Mutating a minibinder against a cyanovirin-N domain-containing protein

A loop proline, flanked by a leucine and a glycine, sits in the middle of this site, with the side chains of several strands beside it. The target is a cyanovirin-N domain-containing protein from Sordariales, possibly just one domain of it, and the binder is a helical protein of 71 residues. All structures and effects described here are model predictions, and none has been tested in the laboratory.

Target sequence: MRFSAAYVLALSAYVAATPASEVPAPLEVRQSLPSINYRSFVNGACSGSGTVFNSRVNACSVLPGASTRLETRPGICTVRIWQNPGCSGSSRTMSYNVCADTRNYNSIRVTCT

Starting binder: NKELEKYKKESSEFLKEYLKENGYDIKIFEEMKEEIFEELEKVMKLMKKSKKDFKKNPKEYYLQIFKNLLQ

Predicted complex (target, then binder):
């Protein structure tokens, strides 16, 4: 059963009588934002089945494993892992499909420019 | 598991208060409750096996899980 994200996103559905000639905000796709799948593992070697997680652009997401591998190419986006939950403290970038030791990292965020 | 049930209760209280403080309908939590609890259990088990400390910042994890499940 699909969640009704409309509760969160529908708040701005008022007074939309704008002429068609207006140019909307930047190039971002309005129907779906980019997201990144990453797999987190209990060991430090990205071994075994791992557990997949998804992070949408600009969402600060959990990073629960001892190692993590990015499974979606970030394209024009940058994926950073952070020391503290809530995307604060020391950080580094992640590369696509490279096992990263995440024992000392507790959150992850995808940003696009 | 007694510890998981404690965190389910704490996450319920925290997220309902968060929704109320931000002017949202708390029914959003009730509609997502099962998915939130499933993700919470998954995160806690993986963190424990990975020797990471969920207990240090549980409210931040509740919020991150909740926001990630929203669209």
């Amino acid at each position: 059963m699909r969640f009704s994200a409309a509760y969160v996103l529908a708040l701005s559905a008022y007074v939309a009588a704008t002429p068609a000639s207006e140019v909307p905000a930047p190039l971002e796709v309005r129907q779906s934002l980019p997201s990144i799948n990453y797999r987190s593992f209990v060991n430090g070697a990205c071994s075994g089945s791992g557990t997949v997680f998804n992070s949408r652009v600009n969402a600060c997401s959990v990073l629960p494993g001892a190692s993590t591998r990015l499974e979606t190419r970030p394209g024009i986006c940058t994926v950073r892992i952070w020391q503290n939950p809530g995307c604060s403290g020391s950080s580094r970038t992640m590369s696509y499909n490279v096992c990263a030791d995440t024992r000392n990292y507790n959150s992850i965020r995808v940003t696009c420019t | 598991n007694k510890e998981l049930e404690k965190y389910k209760k704490e996450s319920s209280e925290f997220l309902k208060e968060y929704l109320k403080e931000n002017g949202y309908d708390i029914k959003i939590f009730e509609e997502m409750k099962e998915e939130i609890f499933e993700e919470l259990e998954k995160v806690m088990k993986l963190m424990k096996k990975s020797k990471k400390d969920f207990k240090k910042n549980p409210k931040e994890y509740y919020l991150q899980i909740f926001k990630n499940l929203l669209q």

The binder lays its second helix across the target's Val42, Thr51, Phe53 and that proline, Pro64. Its third helix meets the target's Val62 and Pro85, and the loop between these helices supplies Lys52, which hydrogen-bonds to the target's backbone. Every mutation is in the binder. Each mutant is built from, and compared with, the best design so far, called the template.

1. Glu60 to Arg is predicted to loosen the binder's hold on the target. This third-helix residue keeps touching the target's Pro85 but leaves Gly86, while the binder's Gln64 gains a hydrogen bond to the backbone of target Ser61. These small changes do not explain the loss, though the positive charge may be unwelcome. Glu60 stays.

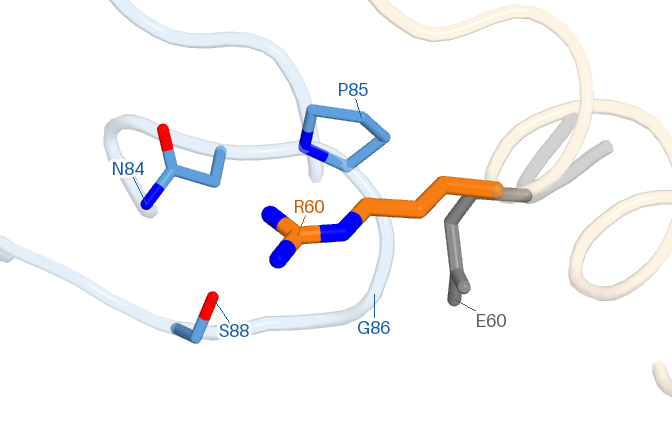
Glu60 to Arg near target Pro85 and Gly86, with the old side chain in gray, the new one in orange and target residues in blue. Dashes in these pictures mark polar contacts in a single prediction; the text follows the consensus of the predictions, so the two can differ.

2. Ile28 to Glu is expected to leave the binder binding far less tightly. In the second helix, isoleucine rests against the target's Tyr7, whereas glutamate finds no lasting partner. The binder moves, gaining some contacts along the strands but losing hydrogen bonds from its Ser50 and Lys52 to the loop around target Pro64. A charge seems a poor substitute for a hydrophobic side chain here, and Ile28 stays.

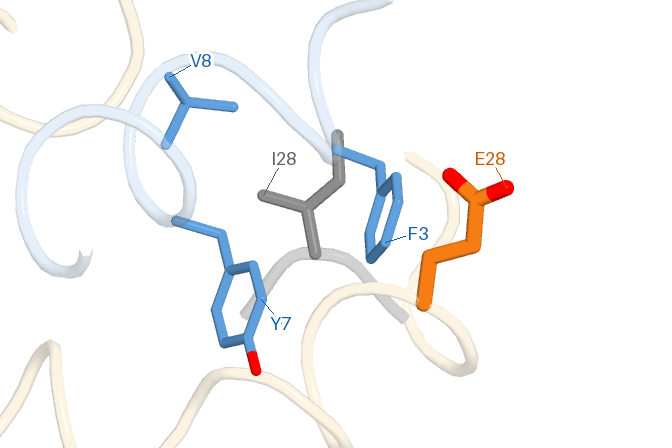
Ile28 to Glu near target Phe3, Tyr7 and Val8.

3. If Met47 is changed to Gln, the binder is expected to bind much worse. Methionine reaches from the second helix to the target's Pro64, and the mutant yields no reliable complex. Glutamine is similar in length but ends in a polar amide, which presumably suits the nonpolar proline ring poorly. The template keeps Met47.

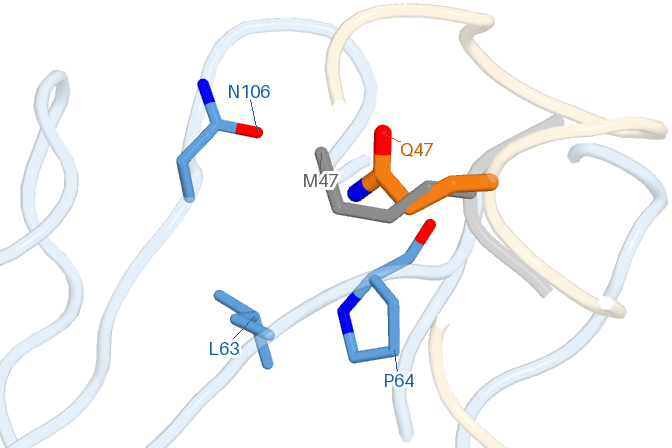
Met47 to Gln near target Leu63, Pro64 and Asn106.

4. The mutant combining Ile28 to Leu with Lys49 to Tyr is predicted to bind far less tightly than the template. The original second-helix residues touch the target's Tyr7 and Val42, respectively, but the mutant cannot be placed on the target with confidence. Either the altered branching or the bulky ring could be responsible. Both mutations are dropped.

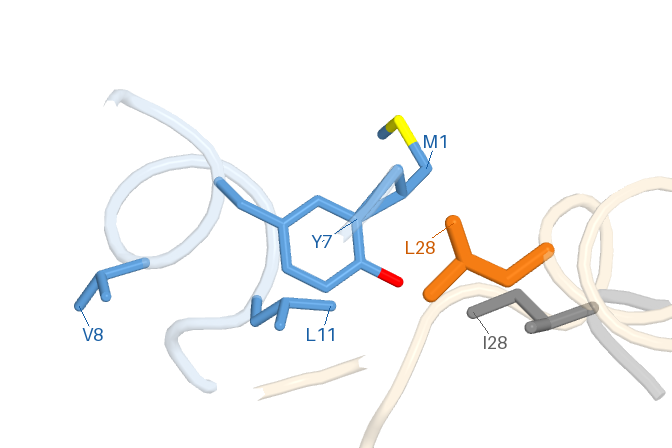
Ile28 to Leu near target Tyr7, Val8 and Leu11.

5. Glu60 to Ser seems not to matter for predicted binding. Serine still meets the target's Pro85, although contact with Gly86 goes, as does the hydrogen bond from binder Ser50 to the backbone of target Pro64. Neither the length nor the negative charge of glutamate appears necessary. With nothing gained, the template is unchanged.

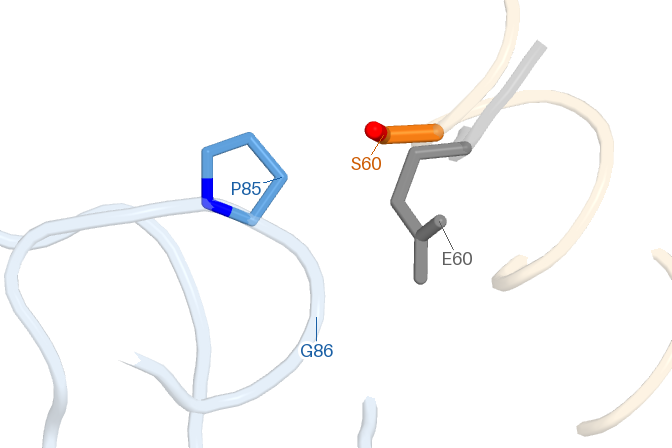
Glu60 to Ser beside target Pro85 and Gly86.

6. Met32 to Glu together with Leu69 to Phe weakens the modelled hold. Met32, in the second helix, lies against the target's Phe3, which Leu69 grazes from the third. Neither replacement maintains a target contact, and binder Gln64 trades its hydrogen bond to target Gly86 for contact with Val62. Losing nonpolar cover over Phe3 may be the cost, but the two mutations cannot be separated. Neither is kept.

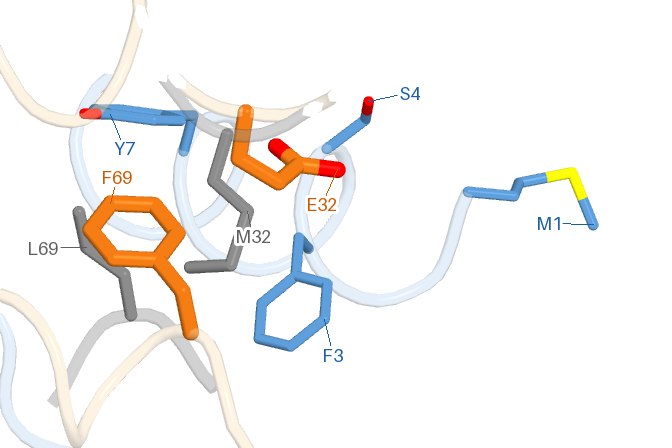
Leu69 to Phe and Met32 to Glu near target Phe3 and Tyr7, with the old binder laid onto the new pose.

7. Ser50 to Glu is predicted to make the binder bind less tightly. Near the end of the second helix, serine hydrogen-bonds to the backbone of target Pro64 and Ala66. Glutamate instead touches the target's Asn43 and forms a salt bridge with its Arg103, while binder Lys52 loses its bonds to target Leu63 and Gly65. The salt bridge apparently cannot repay the loss of a close backbone fit, so Ser50 stays.

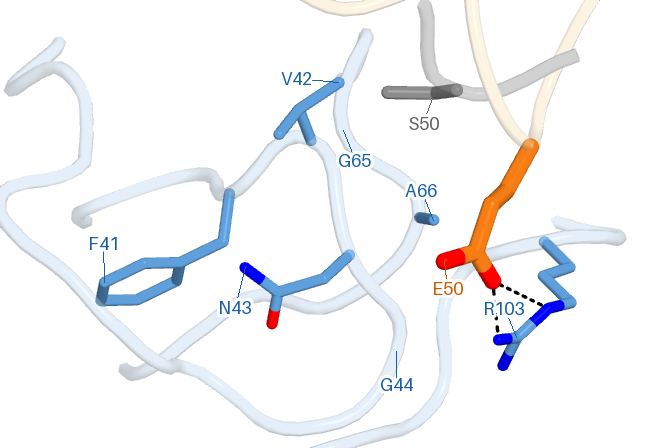
Ser50 to Glu near target Asn43, Gly65, Ala66 and Arg103.

8. With Leu46 changed to Val, the binder is predicted to bind better. This second-helix position gives up the target's Val42 but retains Thr51, Phe53 and Pro64. New hydrogen bonds join binder Lys42 to the backbone of target Val52, and binder Asn68 to that of target Arg56. A side chain branched nearer its own backbone may let the helix settle more comfortably. This mutant becomes the template.

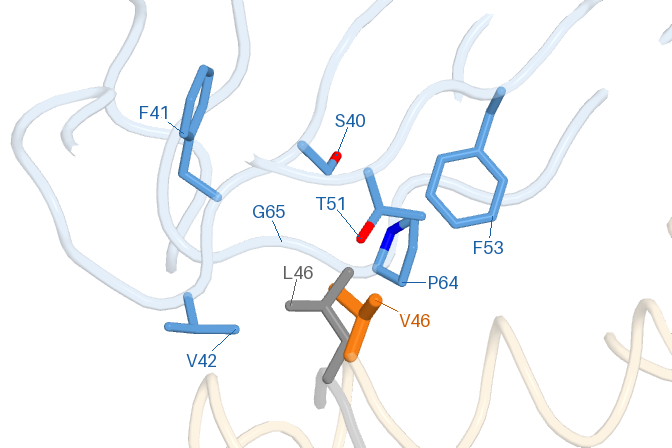
Leu46 to Val among target Val42, Thr51, Phe53 and Pro64.

9. The mutant carrying Gln64 to Met and Leu69 to Ile is expected to bind far more weakly than the template. Both sit in the third helix. Gln64 lies along the target's Cys60, Ser61, Val62 and Pro85 and hydrogen-bonds to the Gly86 backbone, while Leu69 has no regular partner. No dependable complex emerges, so there are no new contacts to explain the result. The pair is set aside.

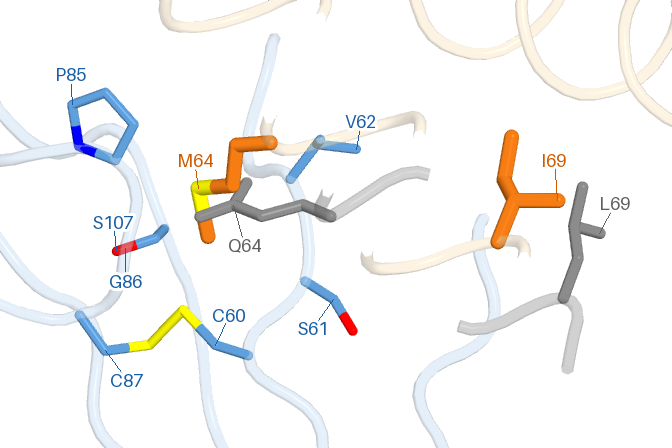
Gln64 to Met and Leu69 to Ile, with the mutant laid onto the earlier pose near target Cys60, Val62, Pro85 and Gly86.

10. Glu38 to Lys combined with Gln64 to Met seems to help predicted binding. Position 38, in the second helix, stays clear of the target either way. Methionine forgoes the hydrogen bond to target Gly86 but still covers Cys60, Ser61, Val62 and Pro85, a largely nonpolar surface that plausibly suits it. The charge reversal could also contribute, so the credit belongs to the pair. Both enter the template.

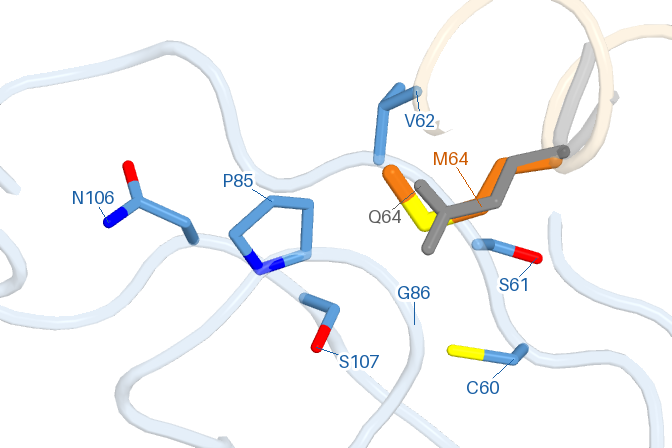
Gln64 to Met near target Cys60, Ser61, Val62 and Pro85.

11. Glu31 to Lys along with Ser50 to Asn leaves the computed hold much looser. In this template, Glu31 of the second helix does not engage the target, and nor does its replacement. Asparagine loses serine's contacts with target Val42, Pro64, Gly65 and Ala66. The binder changes position, and its Lys52 parts from target Leu63 and Pro64. As in mutant 7, a larger residue at 50 is the likely trouble, although Lys31 cannot be cleared. Both are discarded.

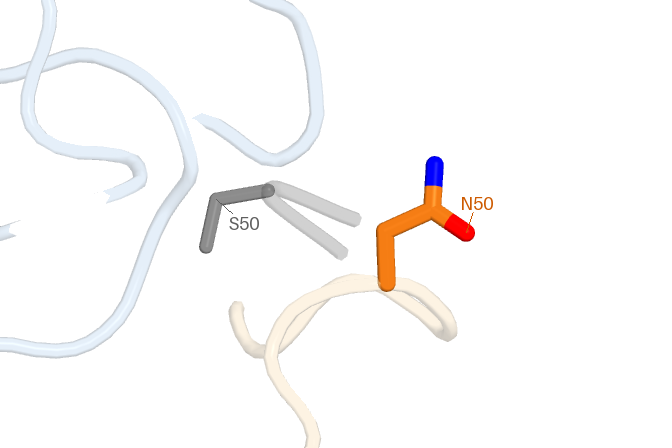
Ser50 to Asn, with the old binder laid onto the new pose and no target residue close enough to draw.

12. Leu69 to Ile is predicted to leave the binder binding about as tightly as before. Isoleucine only brushes the target's Phe3, and binder Asn68 loses its bond to the backbone of target Arg56. Ile69 is thus tolerated beside Met64 when Lys38 is present, and the result for mutant 9 remains unexplained. Leu69 stays.

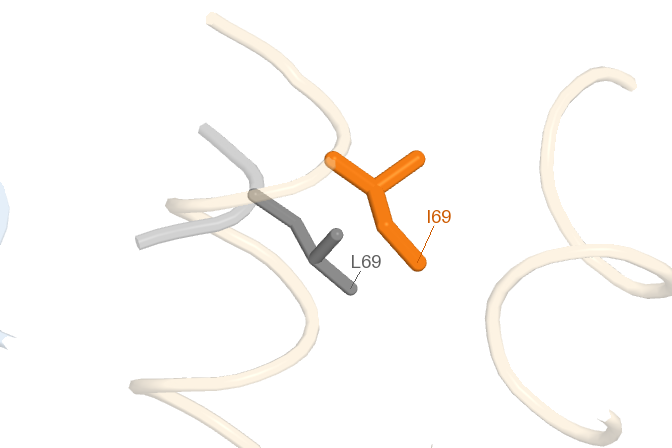
Leu69 to Ile, with no target residue close enough to draw.

13. If Glu60 is changed to Tyr, the binder is expected to bind about equally well. Glutamate now touches only Pro85 on the target, and tyrosine extends that contact to Gly86. The extra surface brings no evident benefit, which suggests a position at the rim of the interface. The template stands.

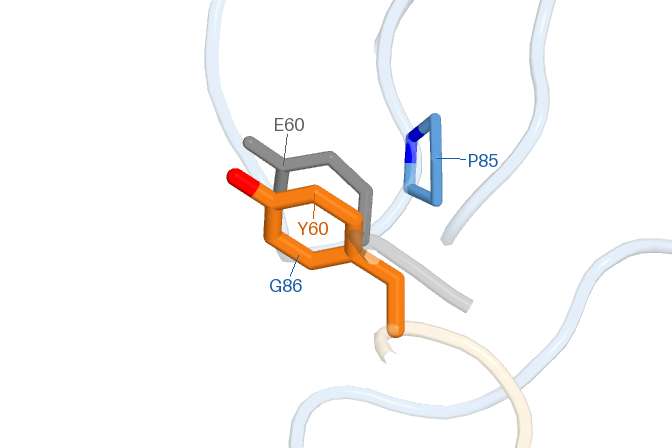
Glu60 to Tyr beside target Pro85 and Gly86.

14. Taken alone, Lys49 to Glu is predicted to give tighter binding than the template. Both side chains lean on the target's Val42, and the neighbouring binder Ser50 regains its hydrogen bond to the backbone of target Ala66. A negative charge may sit better in the region of the target's Arg103, though no salt bridge appears. Glu49 joins the template.

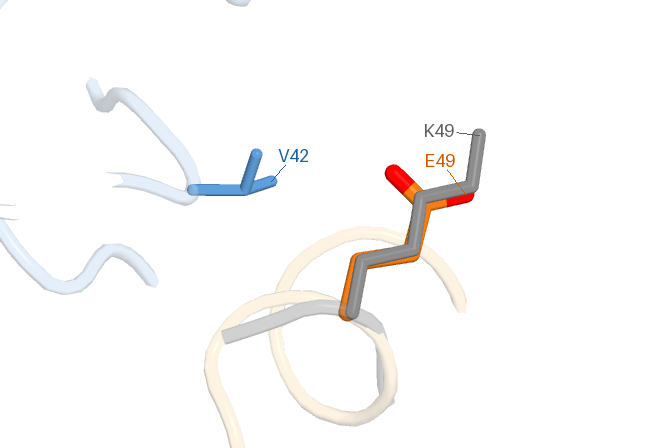
Lys49 to Glu beside target Val42.

15. Val46 to Ile appears to make little difference to modelled binding. Both residues touch the target's Thr51, Phe53 and Pro64. Binder Lys52 gains a hydrogen bond to target Asn106, but the backbone bonds that arrived with valine are lost, as is the contact of binder Tyr61 with target Val62. Isoleucine shares valine's branching at the beta carbon, so shape may count for more than size. Val46 stays.

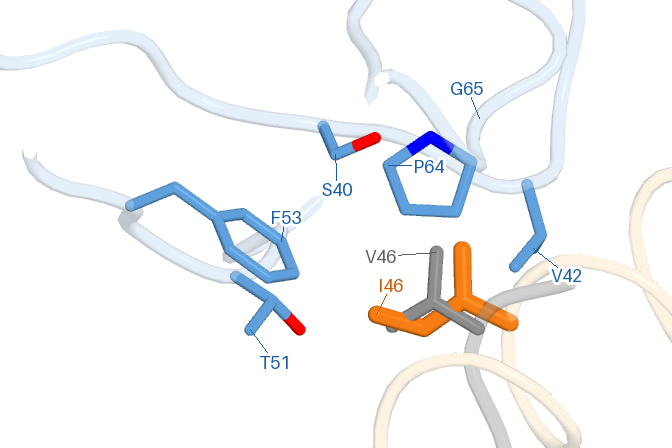
Val46 to Ile among target Thr51, Phe53 and Pro64.

16. Asn57 to Lys paired with Tyr61 to Trp loosens the predicted hold. Loop position 57 keeps touching the target's Pro85. In the third helix, tryptophan adds target Pro64 and Asn106 to tyrosine's partners, Val62 and Pro85. However, binder Ser50 loses its bond to target Pro64, and binder Lys52 leaves target Arg103. The larger ring may crowd that loop, or the added charge may be at fault. Neither is kept.

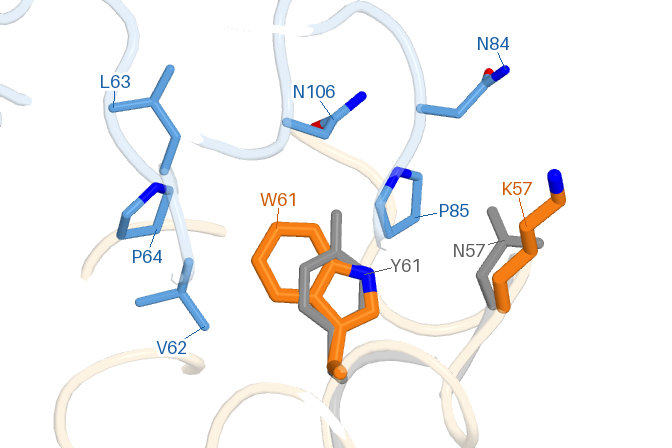
Tyr61 to Trp and Asn57 to Lys near target Val62, Pro64, Pro85 and Asn106, with the old binder laid onto the new pose.

17. Glu60 to Ala leaves computed binding about as tight as before. Even a methyl group reaches the target's Pro85, although binder Asn57 slips off that proline and binder Asn68 loses a hydrogen bond to target Ser61. Of the replacements tried here, only arginine carries a predicted penalty. The template retains Glu60.

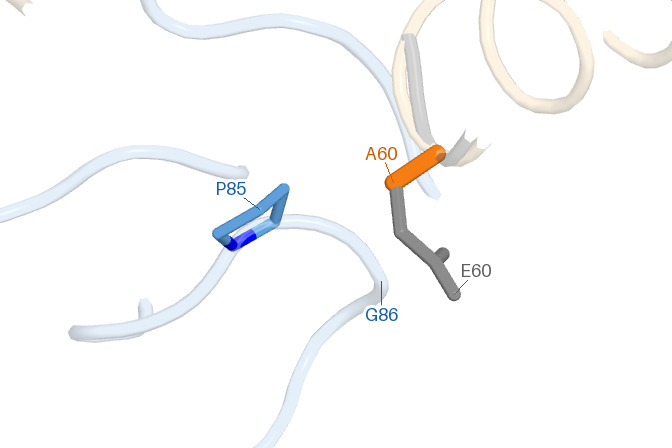
Glu60 to Ala beside target Pro85 and Gly86.

18. If Glu49 becomes Ile and Tyr61 becomes Gln, the binder is predicted to bind much worse. Isoleucine still meets the target's Val42, but glutamine only skims Val62 and Pro85. The binder is displaced, breaking the bonds from its Ser50 to target Ala66 and from its Lys52 to target Leu63. The missing aromatic ring is a plausible cause, though the loss of Glu49 may share the blame. Both are rejected.

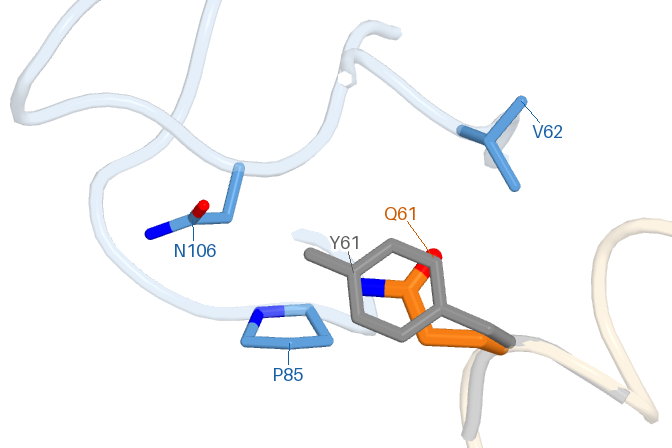
Tyr61 to Gln near target Val62, Pro85 and Asn106, with the old binder laid onto the new pose.

The best design overall is mutant 14, which carries Glu38 to Lys, Leu46 to Val, Lys49 to Glu and Gln64 to Met. Its interface is modelled with confidence, and it is predicted to bind far better than the starting design.

Final binder: NKELEKYKKESSEFLKEYLKENGYDIKIFEEMKEEIFKELEKVMKVMKESKKDFKKNPKEYYLMIFKNLLQ

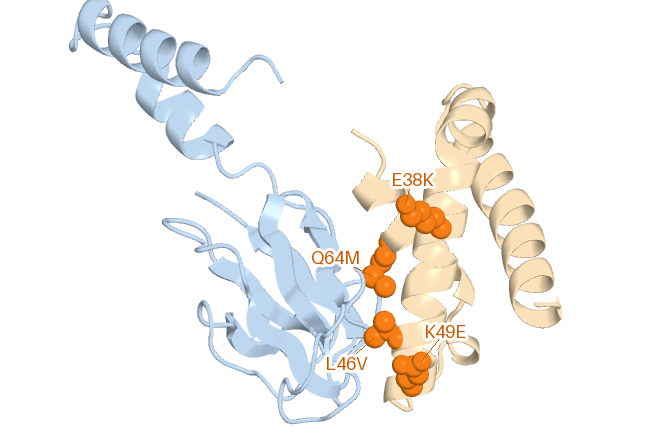
The final complex, with the target in pale blue, the binder in pale orange and the side chains that differ from the start as orange spheres.

Against this target, the predictions favor a close fit around its Pro64 loop. The binder supplies this with nonpolar Met47, small Ser50 and Lys52, the last two hydrogen-bonding to the target's backbone. Binder position 46 suits valine or isoleucine over the target's Thr51 and Phe53, and position 49 does better with glutamate than lysine. Over the target's Val62 and Pro85, the favored arrangement is tyrosine at 61 and methionine at 64, the latter supported only in company with Lys38. Position 60 accepts small, aromatic or acidic side chains.

The predictions argue against a polar replacement for Met47, a larger residue at 50, arginine at 60 and glutamate at 28, even though Ile28 is not among the final contacts. Above all, they disfavor changes that gain new contacts at the expense of the hydrogen bonds from the binder's Ser50 and Lys52 to the target's loop.